The target was an H-type lectin domain-containing protein from Streptomyces, and the sequence used may represent a single domain of it. The binding site lay across several β-strands and an adjoining loop near the amino terminus.

Target sequence: MRITAERLRAGLLTGTVSITPAESVSATGSLFTGTYLRGTATVSFPVGTFTETPRIFLTGRSSVPGVLLEVNYTDQSENGMTVVIARQTSTLTVVDWLAVAA

The starting design was a helical minibinder of 87 residues: SNSSIMTLEKLREAGEAMLEYARGGIEDAREDGMDPDDVAELERDADRFEASINRKLAAAAKNPALIVQAFRQFFQMFRDIADKILS

In silico complex, binder last:
Amino acid sequence: MRITAERLRAGLLTGTVSITPAESVSATGSLFTGTYLRGTATVSFPVGTFTETPRIFLTGRSSVPGVLLEVNYTDQSENGMTVVIARQTSTLTVVDWLAVAA
Amino acid sequence: SNSSIMTLEKLREAGEAMLEYARGGIEDAREDGMDPDDVAELERDADRFEASINRKLAAAAKNPALIVQAFRQFFQMFRDIADKILS
Repeated sequence: MRITAERLRAGLLTGTVSITPAESVSATGSLFTGTYLRGTATVSFPVGTFTETPRIFLTGRSSVPGVLLEVNYTDQSENGMTVVIARQTSTLTVVDWLAVAA
Repeated sequence: SNSSIMTLEKLREAGEAMLEYARGGIEDAREDGMDPDDVAELERDADRFEASINRKLAAAAKNPALIVQAFRQFFQMFRDIADKILS
């Protein structure tokens, strides 16, 4: 695959989002029963960067030790995604993300 | 919404994708006439990046707490190569 300078910049994006989860959610039944806090952040990709939904990689980190129940995304498309976290405390959580052209 | 927390397999996939883009960028720079000595330096940088990926994957297999640090270091090494190509 040939990558020009423009394609190198356009075919791979990265960034961070910071989320303090605050939405109380109740879960029952499966592997977890109880209340947790959910938070989201919207990421927009520059128009034309991707021609289809990119491959997305996420990793979460916290400024205070704690348990992350989930670090995930939804509504992913060539134009962006919604990053979702869940944990039991209202702890600031930083999510590093990478999007790579499919 | 089907994604999950960064796993060792996803860390490997991210590192491989970044390395593939870096090596492709170096080949493009060569074909566009970049000074051969600069290309050779970039190829050594890519080789060090690959070695770092392999070493950090092995470490993360023993200690999953290292996955986050490895991901950030992969990105830093990728950006260093990309910046040299684009400068």

All structures and outcomes described here were computed, and no affinity was measured. In the starting model, binder helix 1 rested Glu13 and Ala14 against target Phe57, Ala17 against target Val100 and Met18 against target Leu98, while its Tyr21 lay among target Leu8, Gly11, Leu12 and Val100. Helix 3 presented Phe71, Phe75 and Phe78 to the strands, and Met6, in a binder loop, covered target Phe57, Leu58 and Thr59. Each mutant was compared with the best design up to that point, termed the reference.

A binder carrying A14L, E20W and D28E was predicted to lose affinity for the target. In helix 1 of the reference, Ala14 sat against target Phe57 and Asp28 against target Ile3 and Thr4, whereas Glu20 had no consistent partner. The mutant could not be placed reliably on the target. Leucine may have crowded a space suited to alanine, but the three substitutions were not separated.

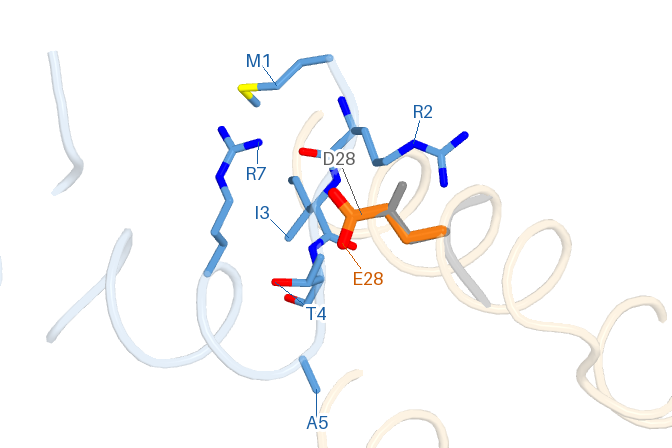
D28E near target Ile3, Thr4 and Arg7, with the mutant superimposed on the reference pose, the old side chain in gray, the new one in orange and target residues in blue. Here and below, any dashes link polar atoms that lie close in one sampled model; some don't hold up in repeat predictions, and the text doesn't count them.

With L86F, predicted affinity held at about the same level. Leu86, at the end of binder helix 3, had leaned on target Ala5, and the phenylalanine found no lasting contact. The binder shifted, so that its Ser4 and Arg72 formed hydrogen bonds to the backbone of target Val71 and Gly60, respectively, while Arg72 lost its salt bridge to target Asp96. These changes may have offset one another, and the substitution was not kept.

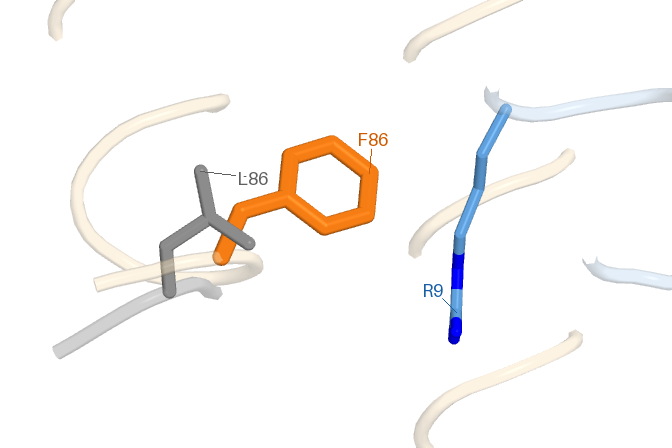
L86F beside target Arg9, with the reference superimposed on the mutant pose.

The F78Y mutant's computed affinity for the target increased greatly, and it became the reference. In helix 3, Phe78 had lain against target Leu12. Tyrosine preserved that contact, reached target Thr14 and formed a hydrogen bond to the backbone of target Leu8. Elsewhere, binder Phe75 gained contact with target Gly15, and binder Arg72 lost its salt bridge to target Asp96. The position probably suited tyrosine because the ring could still cover a nonpolar side chain while the hydroxyl met a polar group of the neighbouring loop.

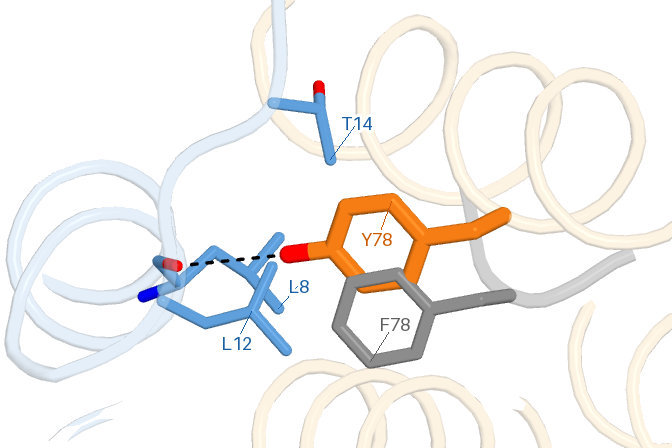
F78Y with target Leu8, Leu12 and Thr14.

In this binder, F71V sharply reduced predicted binding. Phe71 of helix 3 had spanned target Thr59, Asp96 and Leu98, and with valine in its place no dependable binding orientation emerged. A short, β-branched side chain presumably could not bridge the two strands as the ring had, and valine is also less favourable in a helix.

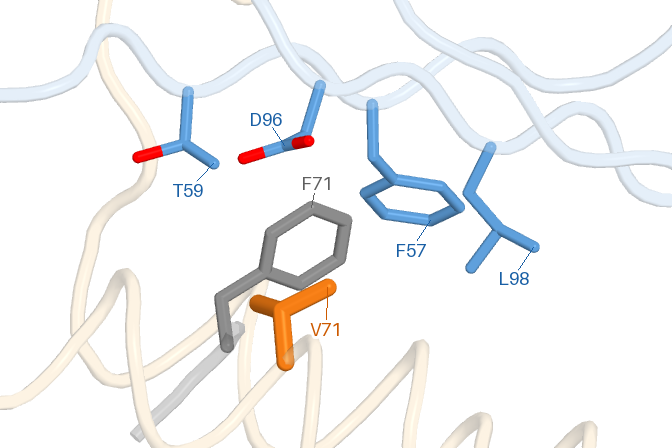
F71V with target Phe57, Thr59, Asp96 and Leu98.

The computed verdict on G24Q was that binding worsened. Gly24 of helix 1 had only grazed target Arg7, whereas glutamine settled against it. Binder Val68 gained contact with target Arg61, and binder Phe75 exchanged target Gly15 for Leu98. These mostly added contacts did not explain the decline.

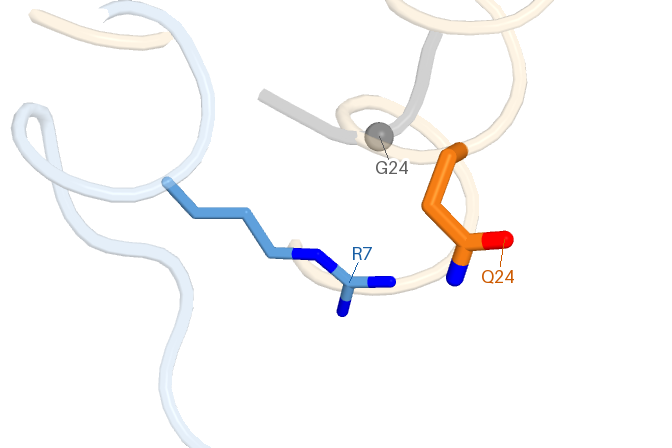
G24Q beside target Arg7.

The modelled grip of the mutant combining G24D, R72V and R79E was looser than that of the reference. Binder Asp24, like the glycine, scarcely reached target Arg7. In helix 3, Arg72 had lain against target Arg61 despite their like charges, and valine gave up that contact and merely brushed target Asp96. Binder Arg79 had been marginally in touch with target Thr14 and Thr16, and glutamate formed a hydrogen bond to Thr14. All three substitutions made the binder more negative, which may have been unfavourable near target Asp96, but none could be blamed individually.

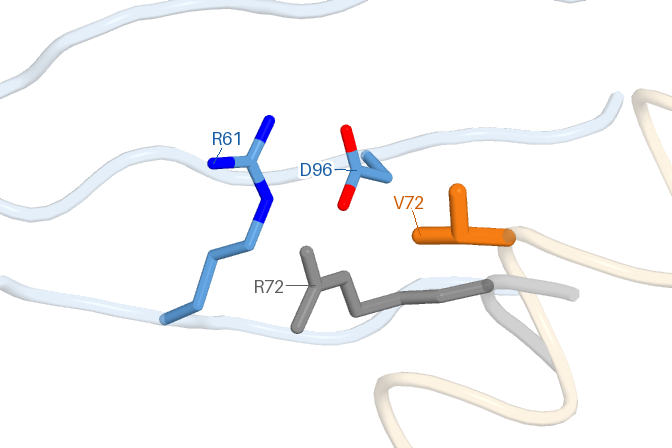
R72V with target Arg61 and Asp96.

Were the binder to carry L86W, its affinity was expected to fall. Where Leu86 had touched only target Ala5, tryptophan also covered target Leu8 and Arg9. Binder Tyr21 and Val68 gained contacts with target Val100 and Arg61, respectively. The contacts offered no clear cause for the loss, although neither of the aromatic residues tried at this end of helix 3 had improved on leucine.

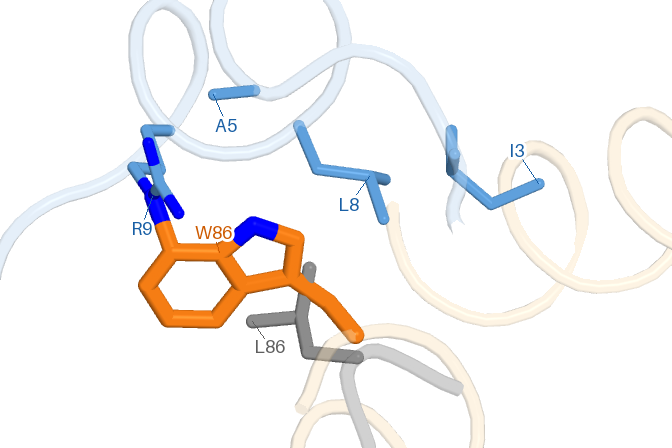
L86W with target Ile3, Ala5, Leu8 and Arg9, with the reference superimposed on the mutant pose.

As a result of S1M, A29H and V68P together, predicted affinity increased, and all three passed into the new reference. Each lay at the fringe of the interface. The binder's first residue traded a faint contact with target Tyr73 for one with Leu69, His29 in helix 1 just reached target Leu8 where alanine had had no regular partner, and Pro68 in helix 3 skimmed target Thr59 and Gly60 as valine had. Elsewhere, binder Tyr21, Arg72 and Ile81 gained contacts with target Val100, Asp96 and Leu8, respectively, while binder Glu13 lost a salt bridge to target Arg55. The benefit may therefore have come indirectly from the seating of the helices, and this mutant could not assign it to any one substitution.

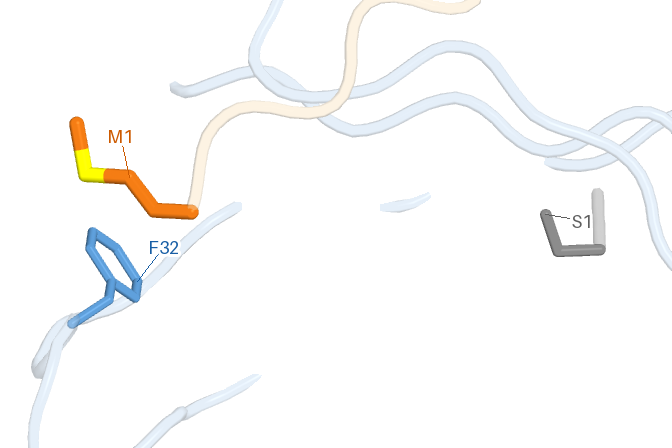
S1M with target Phe32, with the reference superimposed on the mutant pose.

For the mutant bearing M1Y, F71L and I85W, computed affinity decreased steeply. Binder Phe71 had engaged target Phe57, Thr59, Asp96 and Leu98, of which leucine retained only Thr59. Binder Met1 had grazed target Leu69 and binder Ile85 had rested on target Leu8, but neither replacement held a stable contact. The binder moved, and its Ile81 also left target Leu8. Loss of the ring at position 71 was a plausible cause, given the result with valine, although the other substitutions may have contributed.

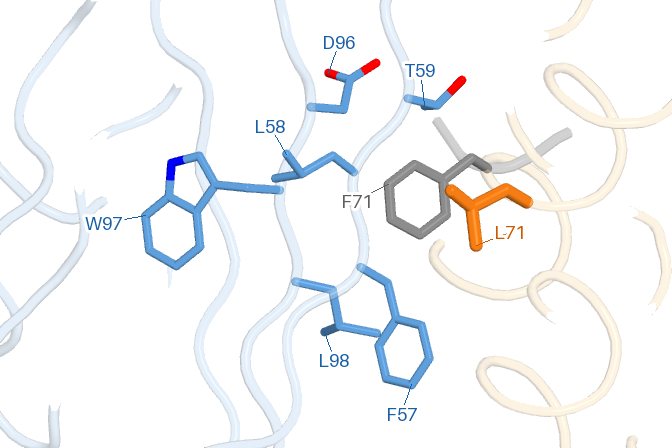
F71L with target Phe57, Thr59, Asp96, Leu98 and their neighbours.

In this binder, R72Q did not appreciably alter predicted binding, and arginine was retained. Glutamine stayed against target Arg61 without the opposition of two positive charges, but it lost the contact with target Asp96, and binder Ile81 parted from target Leu8. Any relief of repulsion may have been cancelled by the lost packing.

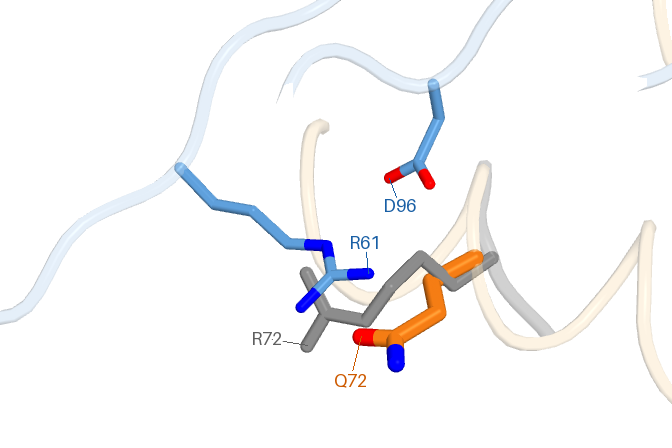
R72Q with target Arg61 and Asp96.

For the reversion M1S, the computed verdict was that binding stayed about level, and the reference kept methionine. Binder Met1 had been only at the edge of contact with target Leu69, and serine had no persistent partner. This suggested that the earlier gain owed more to A29H, V68P or both than to S1M.

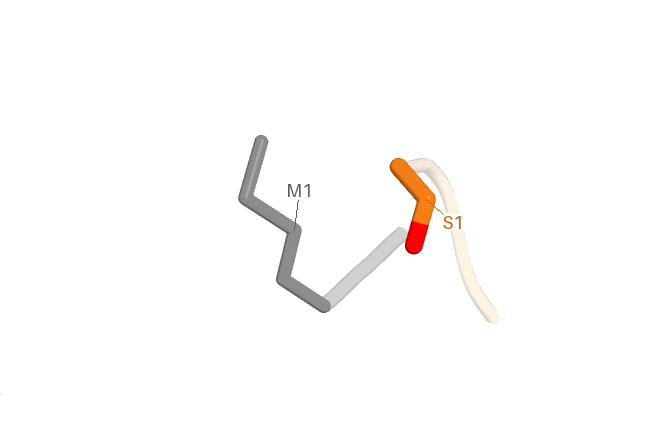
M1S, with the reference superimposed on the mutant pose and no target residue near enough to be drawn.

The G25P mutant's predicted grip on the target was far looser than before. Gly25 of helix 1 had lightly touched target Leu8 and Arg9, and proline kept only the slight contact with Arg9. The binder shifted, its Asp28 lost a salt bridge to target Arg9, and its Ile81 and Ala82 both left target Leu8, although binder Arg72 regained the salt bridge to target Asp96. Proline lacks the amide hydrogen needed within a helix, so it probably distorted helix 1 and unsettled the fit to the target loop.

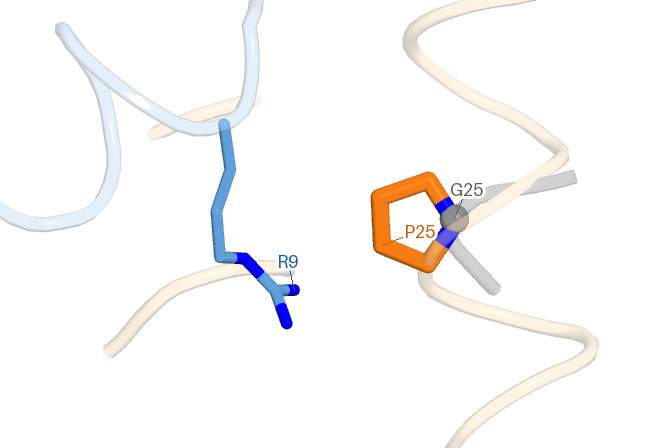
G25P beside target Arg9, with the reference superimposed on the mutant pose.

A binder carrying G24E was predicted to hold roughly steady in affinity. Glycine had hardly reached target Arg9, whereas glutamate lay along it and formed a salt bridge, and binder Asp83 paired with target Arg7. Exposed salt bridges often repay little more than the cost of desolvating and ordering their side chains, which may have applied here. The reference retained Gly24.

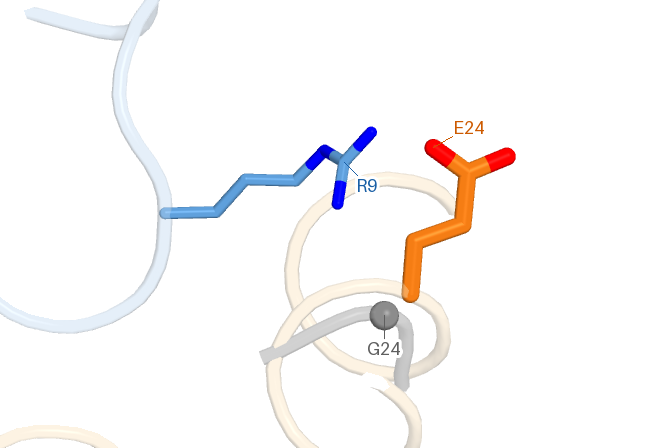
G24E beside target Arg9.

As a result of F75L, modelled affinity increased, and the substitution was carried forward. In helix 3, Phe75 had contacted target Thr14, Asp96, Trp97 and Leu98, whereas leucine kept only Thr14 and Leu98. The narrower set of contacts did not itself explain the gain. Possibly the smaller aliphatic side chain fitted more easily between these two residues and avoided covering the charged Asp96.

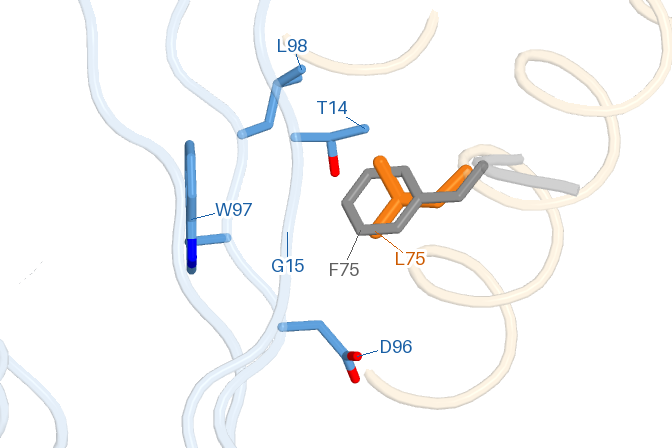
F75L with target Thr14, Gly15, Asp96, Trp97 and Leu98.

When M1S was made in the new reference, the mutant's predicted affinity was essentially maintained. Binder Met1 now brushed target Asn72, and serine again had no settled contact. Methionine remained in the reference, although the two residues appeared interchangeable at this terminus.

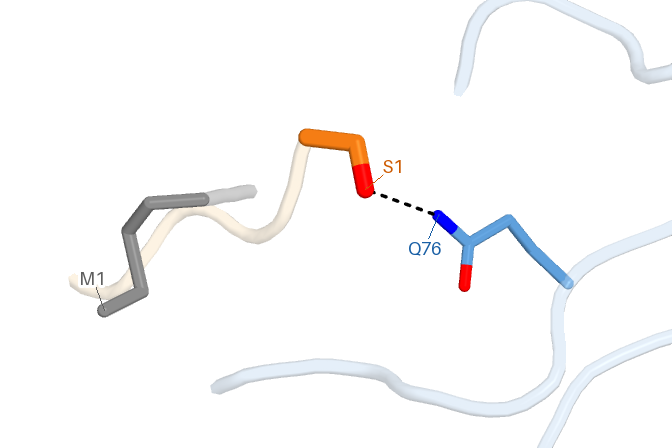
M1S with target Gln76, with the reference superimposed on the mutant pose.

In this binder, K10M, A17P and F71D together greatly reduced predicted binding. In helix 1, Lys10 had rested on target Phe57 and Ala17 on target Val100, while binder Phe71 had covered target Phe57, Thr59, Asp96, Trp97 and Leu98. No trustworthy arrangement of the mutant complex was obtained. Aspartate would have put a negative charge on a largely nonpolar patch beside target Asp96, and proline could have disrupted helix 1, but the individual effects were not resolved.

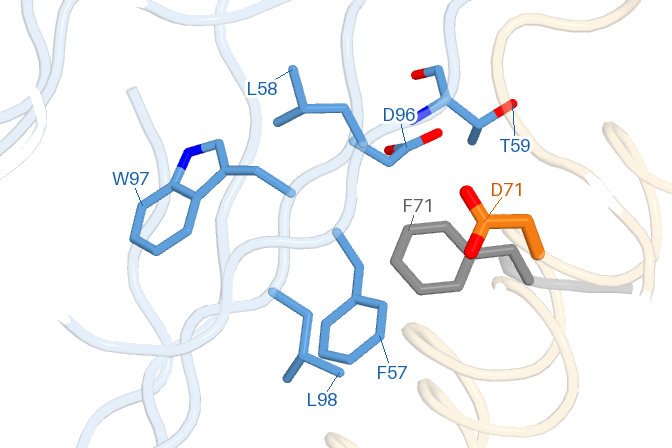
F71D with target Phe57, Thr59, Asp96, Trp97 and Leu98, with the mutant superimposed on the reference pose.

The computed verdict on L75Y was that binding worsened greatly. Leu75 had sat against target Thr14 and Leu98. Tyrosine kept Thr14, exchanged Leu98 for Asp96 and formed a hydrogen bond to the backbone of target Gly15. Meanwhile, binder Phe71 lost contact with target Trp97, and binder Arg79 with target Thr4. The ranking of leucine above both phenylalanine and tyrosine suggested limited room at this position, where a new hydrogen bond could not make up for disturbed packing.

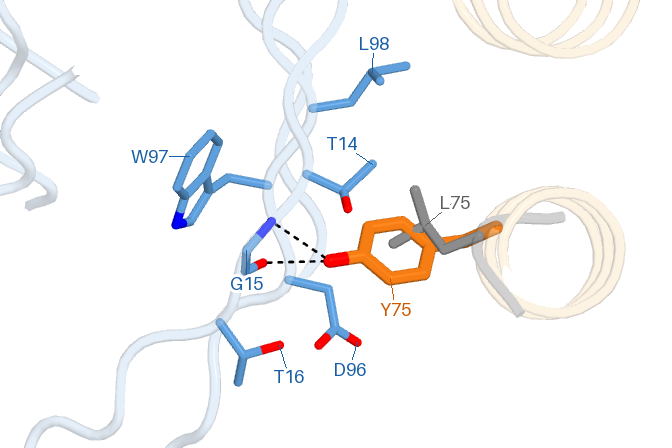
L75Y with target Thr14, Gly15, Thr16, Asp96, Trp97 and Leu98.

The best design overall was thus the F75L mutant, which also carried S1M, A29H, V68P and F78Y. It was predicted to bind far better than the starting design, and its interface was modelled with confidence.

Final sequence: MNSSIMTLEKLREAGEAMLEYARGGIEDHREDGMDPDDVAELERDADRFEASINRKLAAAAKNPALIPQAFRQFLQMYRDIADKILS

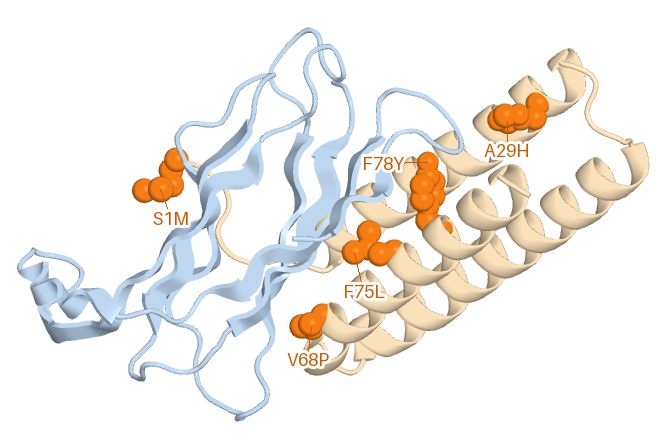
The whole final complex, with the target in pale blue, the binder in pale orange and the side chains that differ from the starting design as orange spheres.

Taken together, the predictions favoured a binder that laid well-fitted, largely nonpolar side chains from helix 3 across the target's strands. Position 71 was best served by phenylalanine, spanning target Phe57, Thr59 and Asp96 to Leu98, and every mutant that replaced it fared far worse. Position 75 favoured leucine over an aromatic ring, against target Thr14 and Leu98. Position 78 favoured tyrosine against target Leu8 and Leu12, although the hydrogen bond seen on its introduction was not evident in the final model. Around this core, binder Met6, Lys10, Glu13 and Ala14 covered target Phe57, binder Ala17, Met18 and Tyr21 covered target Leu98 and Val100, and binder Ile81, Ala82 and Ile85 gathered at target Leu8.

At the rim, binder Asp28 and Asp83 paired with target Arg9 and Arg7, but neither adding a salt bridge from position 24 nor removing the like charge at position 72 improved predicted binding. The predictions argued against proline within helix 1, tyrosine at position 75, glutamine at position 24 and tryptophan at position 86. On this surface they favoured side chains matched in size and polarity to their sites over those that simply made more contacts.